# Changing a nanobody against an archaeal HNH endonuclease

The target is an HNH endonuclease from Archaea: MSISLKQLEKAIKKSYCRESCHYKFLWDDKSLPDSAGHCRVVSLIVNDYFGGDILYSNVKGNPKWDHYWNRLDNGKEVDFTMDQFPKNVKFVKFKIISRKDVLSSKRTQKGYRILKKRLFKIL

The starting nanobody, numbered sequentially like the target, is: QVQLQESGGGLVQAGGSLRLSCAASGSDVSKNDVTWYRQAPGKQREWVATMVGGEVLDYASSVEGRFTLSRDNAKNTVYLQMNSLKPEDTAVYYCNLNVNGEEYWGQGTQVTVSS

Predicted structure:
């Protein structure tokens, strides 16, 4: 476990695919970046390498749009999937969510396995 | 065994309406993702609209305000109401069901909008 945050981010960006995307229509929407639909899986991978907390929130005014990111043990927040949102986006108050809760969905479990496998081939 | 059957396509004049149906068996539409796509001759498949867990999630900007998703859980069917149809809406419309990451497709239904 000796990679930097920048190295991990670069490798994750090369690993995105349709099969790892949470909602396939996000991948099929050509106006969105490849990171769209990956926040759950990316938060798990960052947690794998760097530990810390997984944070969860919703877009203010649109509660169906979930967002997941990380806070490291030193308090630094890490969000590799923020580029999916407009720059004036606002979120409701976040809460800490466990790995178990993030992984409770079979869809998330499948996307996580797929992205990890692709990431391993790059790293 | 999950199966999908689209219906309701046809020929309609511009400004007209059609309602497409996607009837599913082998899995509940109310618990999964149902997405409409369309594909015109010589063009890439285009996302149209998505319902997640029985609730509308989003529409493509090209159809927003004109197309409406709905469902009938007793019939395990999702509908796409298409109003104010334009010639550029001419395509084969496909229903897609996503069950925990596994996708299933219908055969498609042709919609043709004449000017």
């Amino acid at each position: 476990m000796s990679i930097s945050l920048k190295q991990l981010e670069k490798a994750i960006k090369k690993s995105y695919c349709r099969e790892s995307c949470h909602y396939k229509f996000l991948w099929d929407d050509k106006s969105l970046p490849d990171s769209a639909g990956h926040c759950r899986v990316v938060s798990l991978i960052v947690n794998d390498y760097f530990g810390g907390d997984i944070l969860y929130s919703n877009v203010k005014g649109n509660p169906k749009w979930d967002h997941y990111w990380n806070r490291l043990d030193n308090g630094k927040e890490v969000d590799f999937t923020m580029d999916q949102f407009p720059k004036n986006v606002k979120f409701v108050k976040f809460k800490i969510i466990s790995r178990k809760d993030v992984l409770s969905s079979k869809r998330t479990q499948k996307g996580y396995r797929i992205l990890k496998k692709r990431l391993f081939k790059i790293l | 065994q999950v199966q999908l059957q689209e219906s309701g396509g046809g020929l309609v004049q511009a400004g007209g309406s059609l309602r497409l149906s996607c009837a599913a068996s082998g899995s509940d539409v109310s618990k999964n993702d149902v997405t409409w796509y369309r594909q015109a001759p010589g063009k890439q498949r285009e996302w149209v609209a998505t319902m997640v867990g029985g609730e509308v999630l989003d529409y493509a900007s090209s159809v927003e305000g004109r197309f409406t998703l709905s469902r009938d859980n007793a019939k395990n069917t999702v509908y796409l109401q298409m109003n104010s149809l334009k010639p550029e809406d001419t395509a084969v419309y496909y229903c897609n069901l996503n069950v925990n990451g596994e996708e299933y497709w219908g055969q498609g239904t042709q919609v043709t909008v004449s000017s």

All structures and binding effects here are computed, so treat them as plausible guesses rather than measurements.

## Thr35Phe and Asn98Gln

The binder's Thr35, in CDR1, grazes target Phe25, while Asn98, in CDR3, brushes target Lys24 and Arg107. Changing them to phenylalanine and glutamine is predicted to destabilize the complex severely. No reliable pose emerges, perhaps because a larger side chain does not fit, and the starting design remains the baseline.

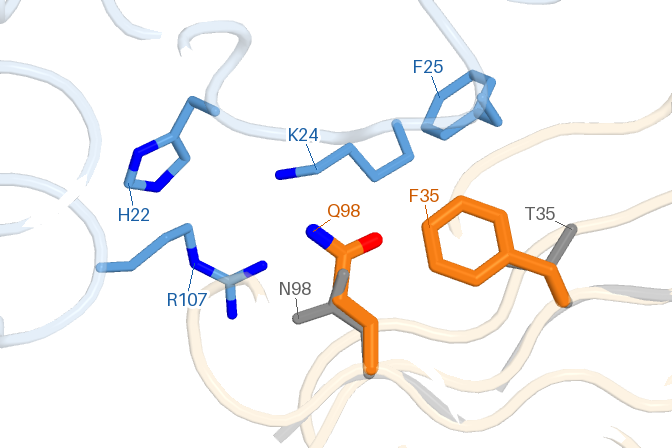
Thr35Phe and Asn98Gln on the baseline pose near target Lys24, Phe25 and Arg107, with old side chains gray, new ones orange and target residues blue. Only one of the repeated predictions is pictured each time, with dashes for its possible hydrogen bonds; only those that persist from model to model count as bonds in the text.

## Asp58Phe and Asn100Asp

Asp58, in the binder's CDR2, only skims target Trp65, and Asn100, in CDR3, rests on target Lys106. With phenylalanine and aspartate in their places, the modelled interface improves, making this candidate the baseline.

Phe58 packs against target Phe25 and Lys64, while Asp100 stays on Lys106. A ring plausibly suits the aromatic patch, and an acid the basic one, but their contributions cannot be separated.

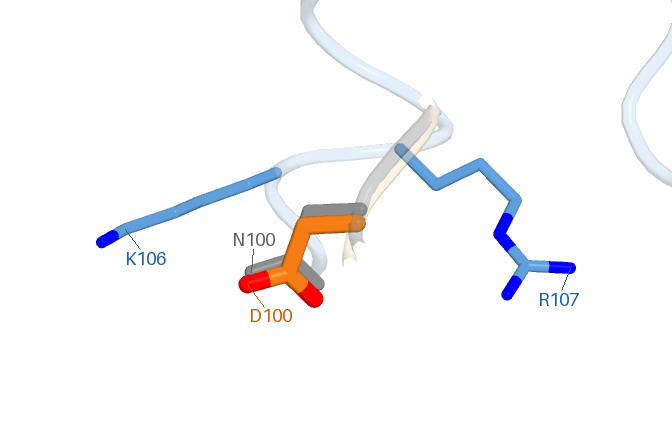
Asn100Asp beside target Lys106 and Arg107.

## Thr50Val

The binder's Thr50, in CDR2, lies against target Phe25. Swapping its hydroxyl for a methyl leaves the modelled interface about as good as before. Valine has a similar shape and keeps the contact, suggesting the hydroxyl matters little. The baseline keeps threonine.

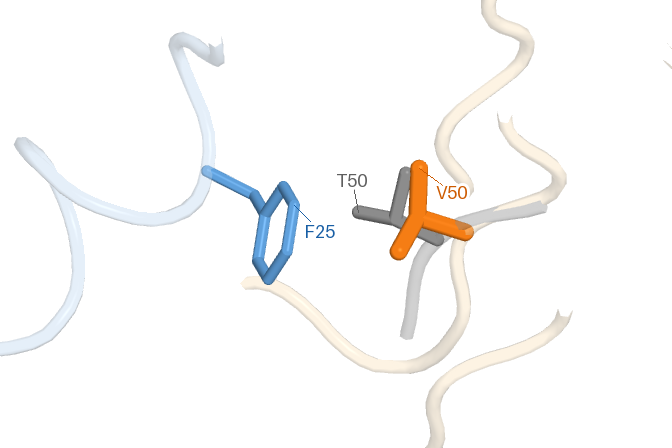
Thr50Val beside target Phe25.

## Gly101Leu

Gly101, in CDR3, hydrogen-bonds through its backbone to target Lys110. Leucine here is predicted to destabilize the complex and is dropped.

It packs on target Lys106, Arg107 and Lys110, but the hydrogen bond goes, and the binder's Asp100 and Glu103 lose their packing. The long side chain may gain contacts by displacing its neighbours.

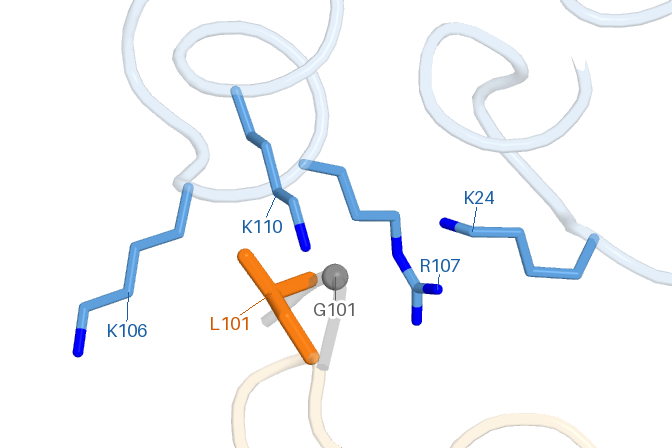
Gly101Leu with target Lys24, Lys106, Arg107 and Lys110.

## Phe58Tyr, Asn98Ala, Glu102Asp and Glu103Arg

The binder's Phe58 sits on target Phe25 and Lys64, and Asn98 brushes Lys24 and Arg107. In CDR3, Glu102 and Glu103 form salt bridges with target Lys110 and Arg18, respectively. With all four changed, the modelled interface deteriorates sharply, and the baseline stands.

There is no dependable pose to inspect. Placing arginine opposite target Arg18 is one suspect, since like charges repel.

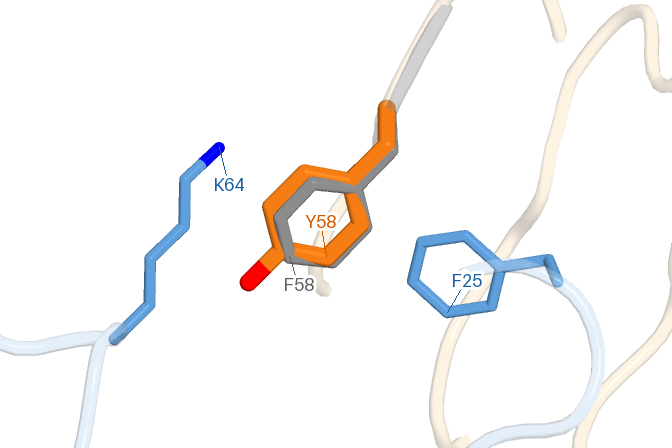
Phe58Tyr on the baseline pose near target Phe25 and Lys64.

## Thr35Ser, Gly53Leu, Leu57Phe and Asn98Gln

The binder's Thr35 and Asn98 touch the target only lightly. In CDR2, Gly53 has no steady partner, and Leu57 makes a backbone hydrogen bond to target Lys64. Together, these changes are predicted to stabilize the complex, and all enter the baseline.

Gln98 hydrogen-bonds to the backbone of target His22 and Lys24 and engages Arg107, probably thanks to its extra reach. Leu53 packs on Lys64, Ser35 still grazes Phe25, and Phe57 makes no lasting contact. No single change can claim the gain, but glutamine's fit casts suspicion on Phe35 in the first candidate.

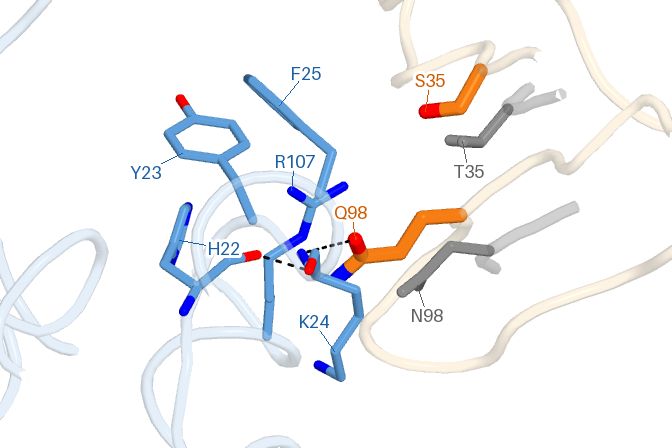
Asn98Gln and Thr35Ser with target His22, Lys24, Phe25 and Arg107.

## Asp33Ser and Glu55Leu

Asp33, in CDR1, packs on target Tyr23 and forms a salt bridge with Arg107. Glu55, in CDR2, leans on target Lys64. When both acids are replaced, the modelled interface deteriorates, so the baseline keeps them.

Ser33 holds on to Tyr23 but loses the salt bridge, and Leu55 scarcely reaches Lys64. Removing negative charge opposite basic residues is the likely cost.

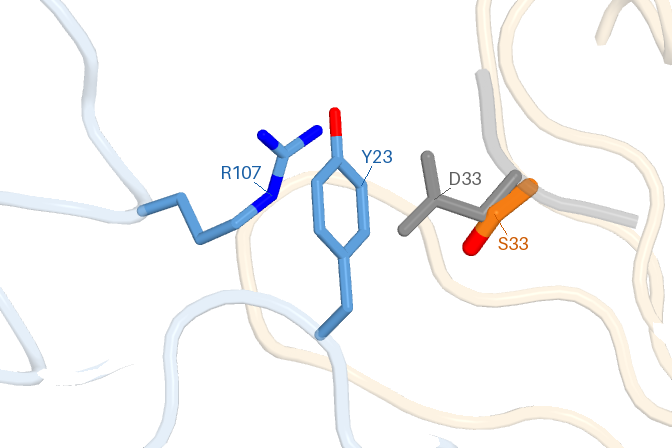
Asp33Ser beside target Tyr23 and Arg107.

## Leu53Asn

The binder's Leu53 packs on target Lys64. Asparagine here makes no appreciable difference to the predicted stability of the complex. It has no steady contact, so that packing seems dispensable. Leucine stays in the baseline.

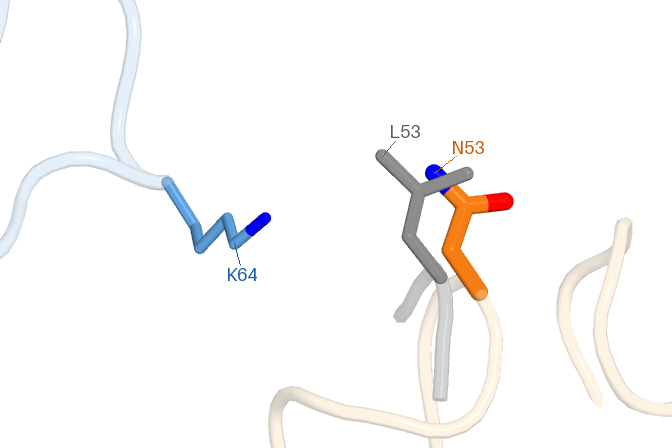
Leu53Asn near target Lys64.

## Gly101Val

The binder's Gly101 still makes its backbone hydrogen bond to target Lys110. This time it becomes valine, and the modelled interface improves. Val101 joins the baseline.

Valine packs on target Lys106 and Lys110, and the binder's Asp100 gains a backbone hydrogen bond to Arg107. The glycine's hydrogen bond and Glu102's salt bridge both disappear. A compact side chain may cover the lysines' hydrocarbon stems without the disruption leucine caused, although leucine was tried on an earlier baseline.

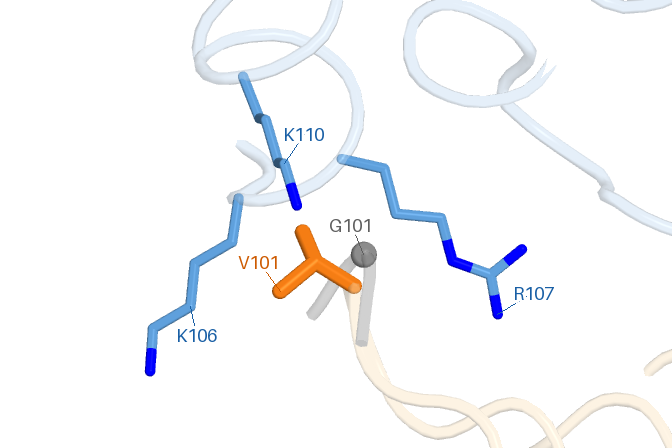
Gly101Val with target Lys106, Arg107 and Lys110.

## Asp33Glu, Ser35His, Thr50Leu and Leu53Thr

The binder's Asp33 pairs with target Arg107, Ser35 and Thr50 sit by Phe25, and Leu53 meets Lys64. This candidate is predicted to destabilize the complex greatly and is set aside.

It yields no trustworthy pose. Positions 33, 35 and 50 all grow, so crowding around target Tyr23 and Phe25 is a reasonable guess.

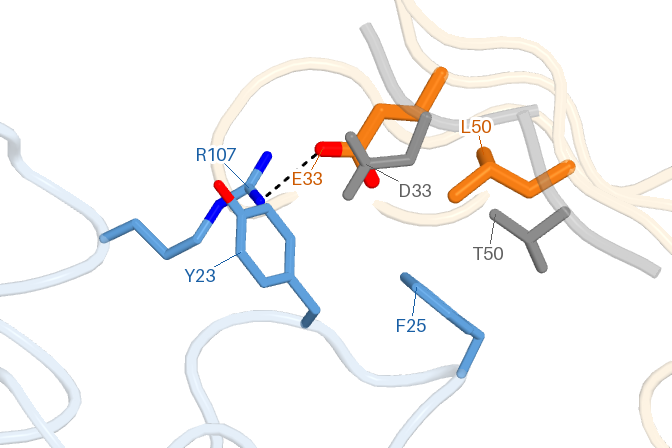
Asp33Glu and Thr50Leu with target Tyr23, Phe25 and Arg107.

## Glu103Gln

The binder's Glu103 forms a salt bridge with target Arg18 and packs on Lys24. Glutamine, similar in shape but neutral, is predicted to destabilize the complex, so glutamate stays.

Gln103 hardly reaches either partner, and the binder's Gln98 loses its hydrogen bonds to target His22 and Lys24. The charge appears to help hold this part of CDR3 in place.

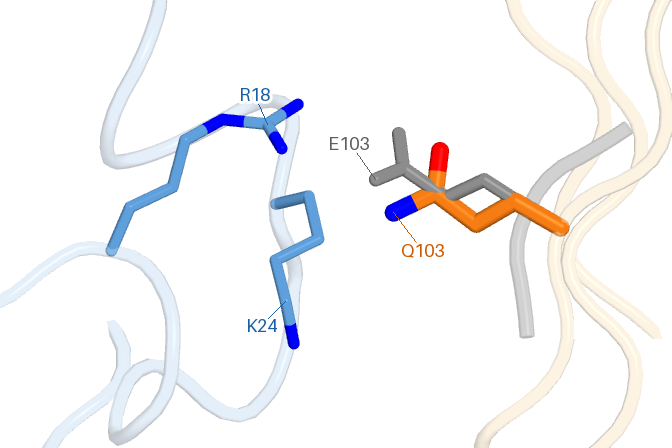
Glu103Gln beside target Arg18 and Lys24.

## Phe58His, Gln98Asp, Asp100Asn and Val101Gly

The binder's Phe58 now covers target Phe25 and Trp65, Gln98 bonds to the backbone of His22 and Lys24, and Asp100 and Val101 lie along the helix bearing Lys106. With these four replaced, the modelled interface deteriorates, and the baseline is unchanged.

His58 keeps only Phe25, while Asn100 and Gly101 make glancing contacts. Asp98 gains a salt bridge with target Arg107 but lacks glutamine's hydrogen bonds. The new charge pair apparently cannot offset the combined losses.

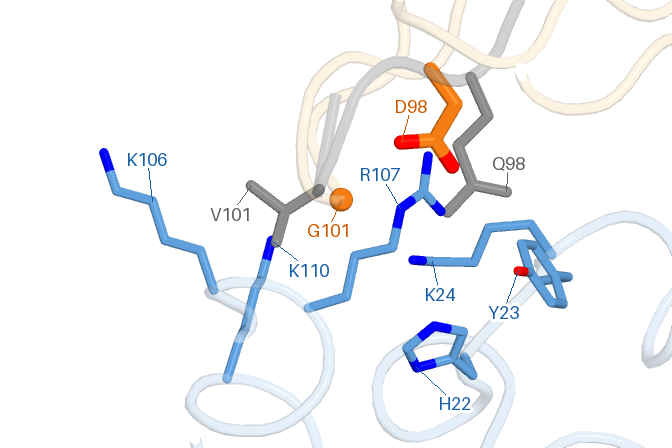
Gln98Asp and Val101Gly with target His22, Lys24, Lys106, Arg107 and Lys110.

## Asp33Ala, Glu55Arg, Phe58Thr and Asp100Phe

The binder's Asp33 and Glu55 form salt bridges with target Arg107 and Lys64, Phe58 covers Phe25 and Trp65, and Asp100 rests on Lys106. Changing all four is predicted to destabilize the complex heavily, and none is kept.

The nanobody docks differently: Arg55 meets target Phe120, Thr58 meets Tyr49, Phe100 meets Tyr112, and Ala33 has no steady partner. Losing three acids and a ring probably removes too much of what favored the original site.

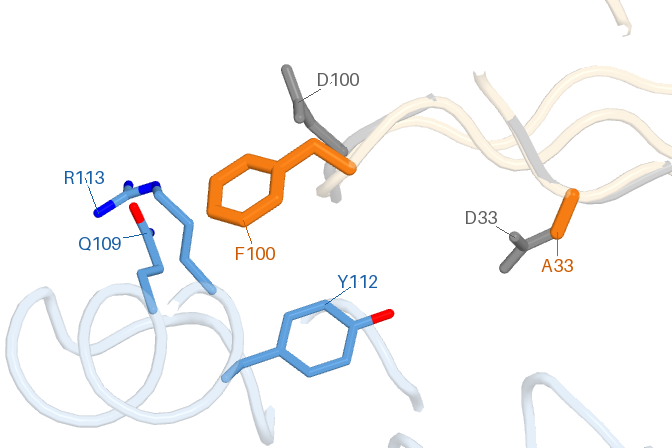
Asp33Ala and Asp100Phe with target Gln109, Tyr112 and Arg113, the baseline binder overlaid on this candidate's pose.

## Asp33Asn

Here the binder's Asp33, which contacts target Tyr23 and Arg107, becomes its neutral counterpart. The modelled interface deteriorates dramatically, and aspartate is retained.

Asn33 still packs on Tyr23, but the salt bridge is gone, and the binder's Gln98 and Asp100 lose contacts with Arg107. The acid may position that arginine for CDR3. The contacts do not explain why the earlier Ser33 candidate suffers less.

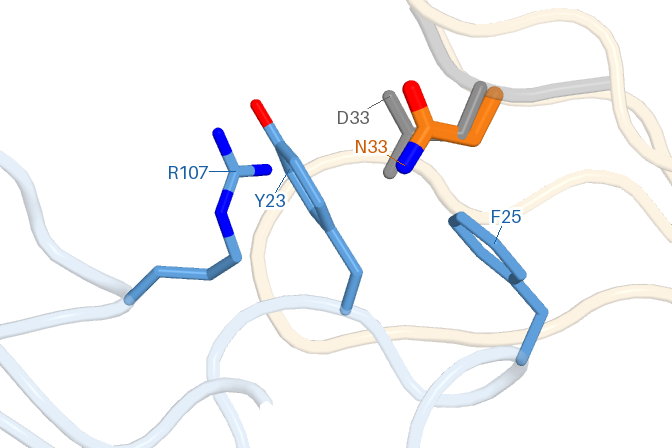
Asp33Asn with target Tyr23, Phe25 and Arg107.

## Leu53Phe and Glu103Trp

The binder's Leu53 touches target Lys64, and Glu103 holds Arg18 and Lys24. Making both aromatic is predicted to destabilize the complex substantially, so the baseline stays.

The rings pack on Lys64 and Lys24, but the Arg18 salt bridge vanishes, along with the binder Gln98's hydrogen bonds to His22 and Lys24. This echoes Glu103Gln and points toward the missing charge, though Phe53 may contribute.

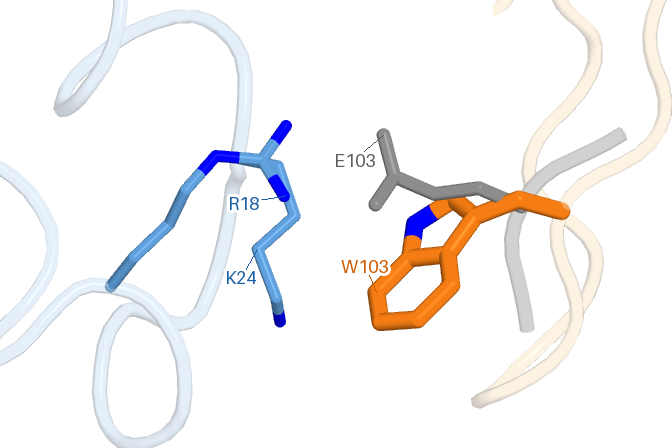
Glu103Trp beside target Arg18 and Lys24.

## Ser35Phe, Leu53Tyr, Asp100Tyr and Glu103Leu

The binder's Ser35 grazes target Phe25, Leu53 meets Lys64, Asp100 contacts Lys106 and Arg107, and Glu103 pairs with Arg18. With these changes the modelled interface deteriorates severely, and the candidate is discarded.

No convincing pose is found. Bulk at position 35 and the loss of two CDR3 acids are both plausible causes.

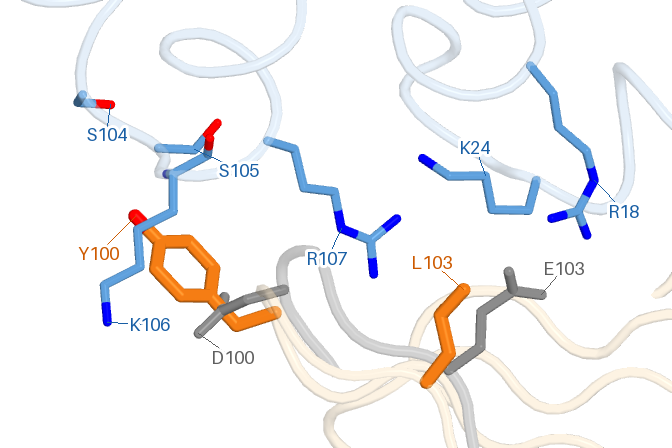
Asp100Tyr and Glu103Leu on the baseline pose near target Arg18, Lys24, Lys106 and Arg107.

## Thr50Phe, Leu53Trp, Glu55Gln and Phe58Tyr

In the binder's CDR2, Thr50 and Phe58 contact target Phe25, while Leu53 and Glu55 contact Lys64. This set is predicted to destabilize the complex markedly and is not carried forward.

Phe50 reaches target Tyr23 and Phe25, and Trp53 packs on Lys64. However, Gln55 and Tyr58 have no steady contacts, and the binder's Val52 leaves Phe25 and Trp65. The added bulk may prop the loop away from the surface.

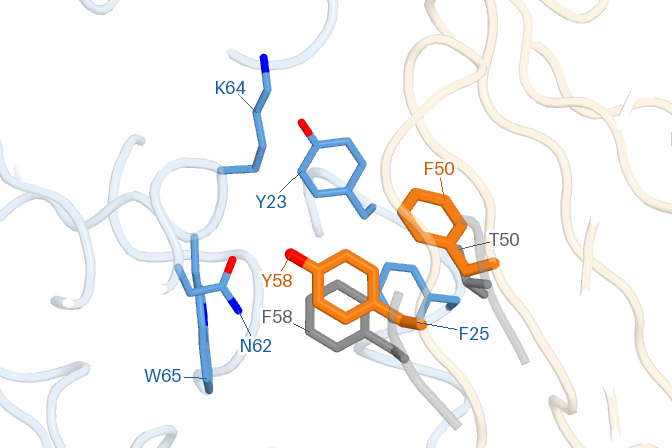
Thr50Phe and Phe58Tyr with target Tyr23, Phe25, Lys64 and Trp65.

## Ser35Asn, Leu53Pro, Val56Ile and Phe58Gln

The binder's Ser35 skims target Phe25, Leu53 and Val56 pack on Lys64, and Phe58 spans Phe25 and Trp65. After these changes the modelled interface deteriorates, leaving the baseline in place.

Asn35 and Ile56 behave like their predecessors, but Pro53 loses Lys64 and Gln58 keeps only Phe25. The binder's Val52 also leaves Trp65, so poorer coverage of the aromatic patch may be responsible.

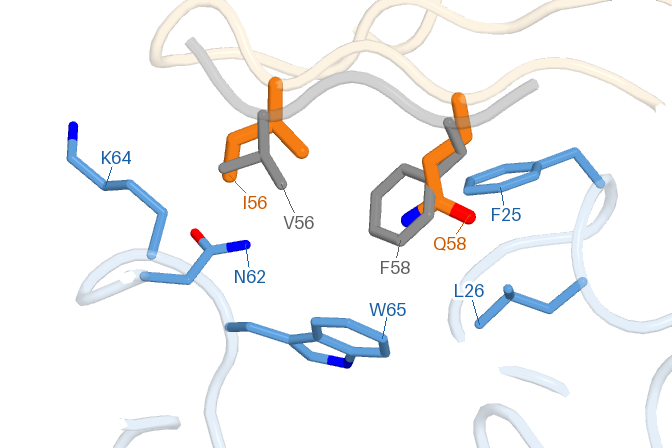
Val56Ile and Phe58Gln with target Phe25, Lys64 and Trp65.

## Asp100Pro

The binder's Asp100 packs on target Lys106 and hydrogen-bonds through its backbone to Arg107. Proline is predicted to destabilize the complex strongly and is rejected.

Pro100 only brushes those residues, and CDR2 loses its packing on target Trp65. Proline removes both the charge and the backbone NH and restricts the loop's shape, any of which could matter.

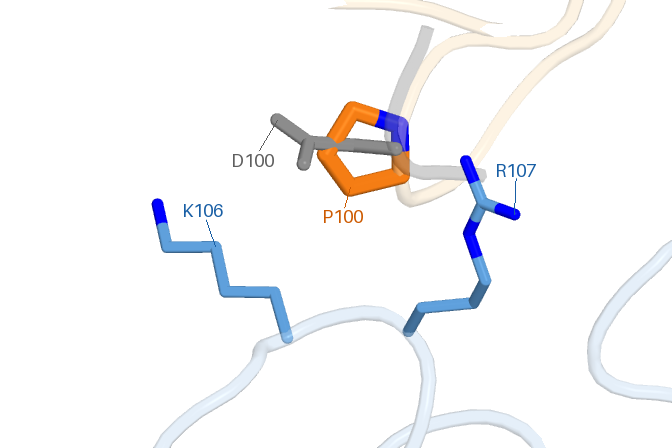
Asp100Pro beside target Lys106 and Arg107.

## What this target wants from a binder

The best design is the Gly101Val candidate, which also carries Thr35Ser, Gly53Leu, Leu57Phe, Asp58Phe, Asn98Gln and Asn100Asp. Its interface is modelled with confidence, and it is predicted to form a far more stable complex than the starting nanobody.

Its sequence is: QVQLQESGGGLVQAGGSLRLSCAASGSDVSKNDVSWYRQAPGKQREWVATMVLGEVFFYASSVEGRFTLSRDNAKNTVYLQMNSLKPEDTAVYYCNLQVDVEEYWGQGTQVTVSS

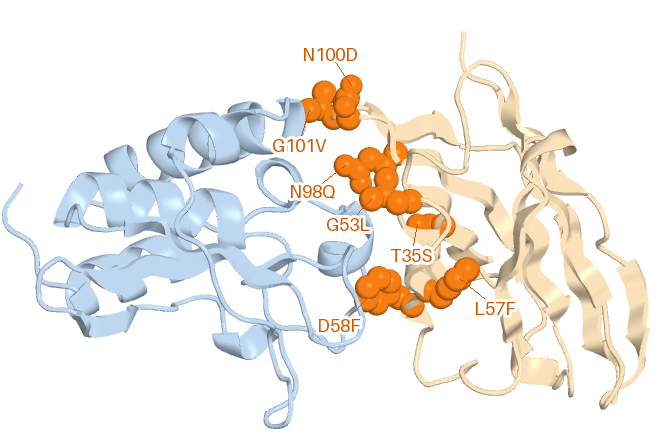
The final complex, with the target pale blue, the binder pale orange and side chains that differ from the start as orange spheres.

The predictions favor acids facing the target's basic residues. The clearest cases are the binder's Asp33 opposite Arg107 and Glu103 opposite Arg18, where even a neutral look-alike is costly. Glu55 by target Lys64 and Asp100 by Lys106 fit the pattern, with less direct evidence.

Elsewhere in CDR3, they favor a compact hydrophobic valine at 101 and, as part of a combined change, glutamine at 98 to reach the target's backbone. Over target Phe25 and Trp65, the favored arrangement is the binder's Phe58 and Val52, with threonine or valine at 50 and a small residue at 35. Framework Tyr37 and Trp47 contact target Asp28 but were never varied, while position 53 accepts leucine or asparagine.

The models argue against neutralizing the key acids, placing proline at 100 or leucine at 101, and probably against bulk at 35 and 50. On this surface, added packing seems to help only when the surrounding interactions largely survive.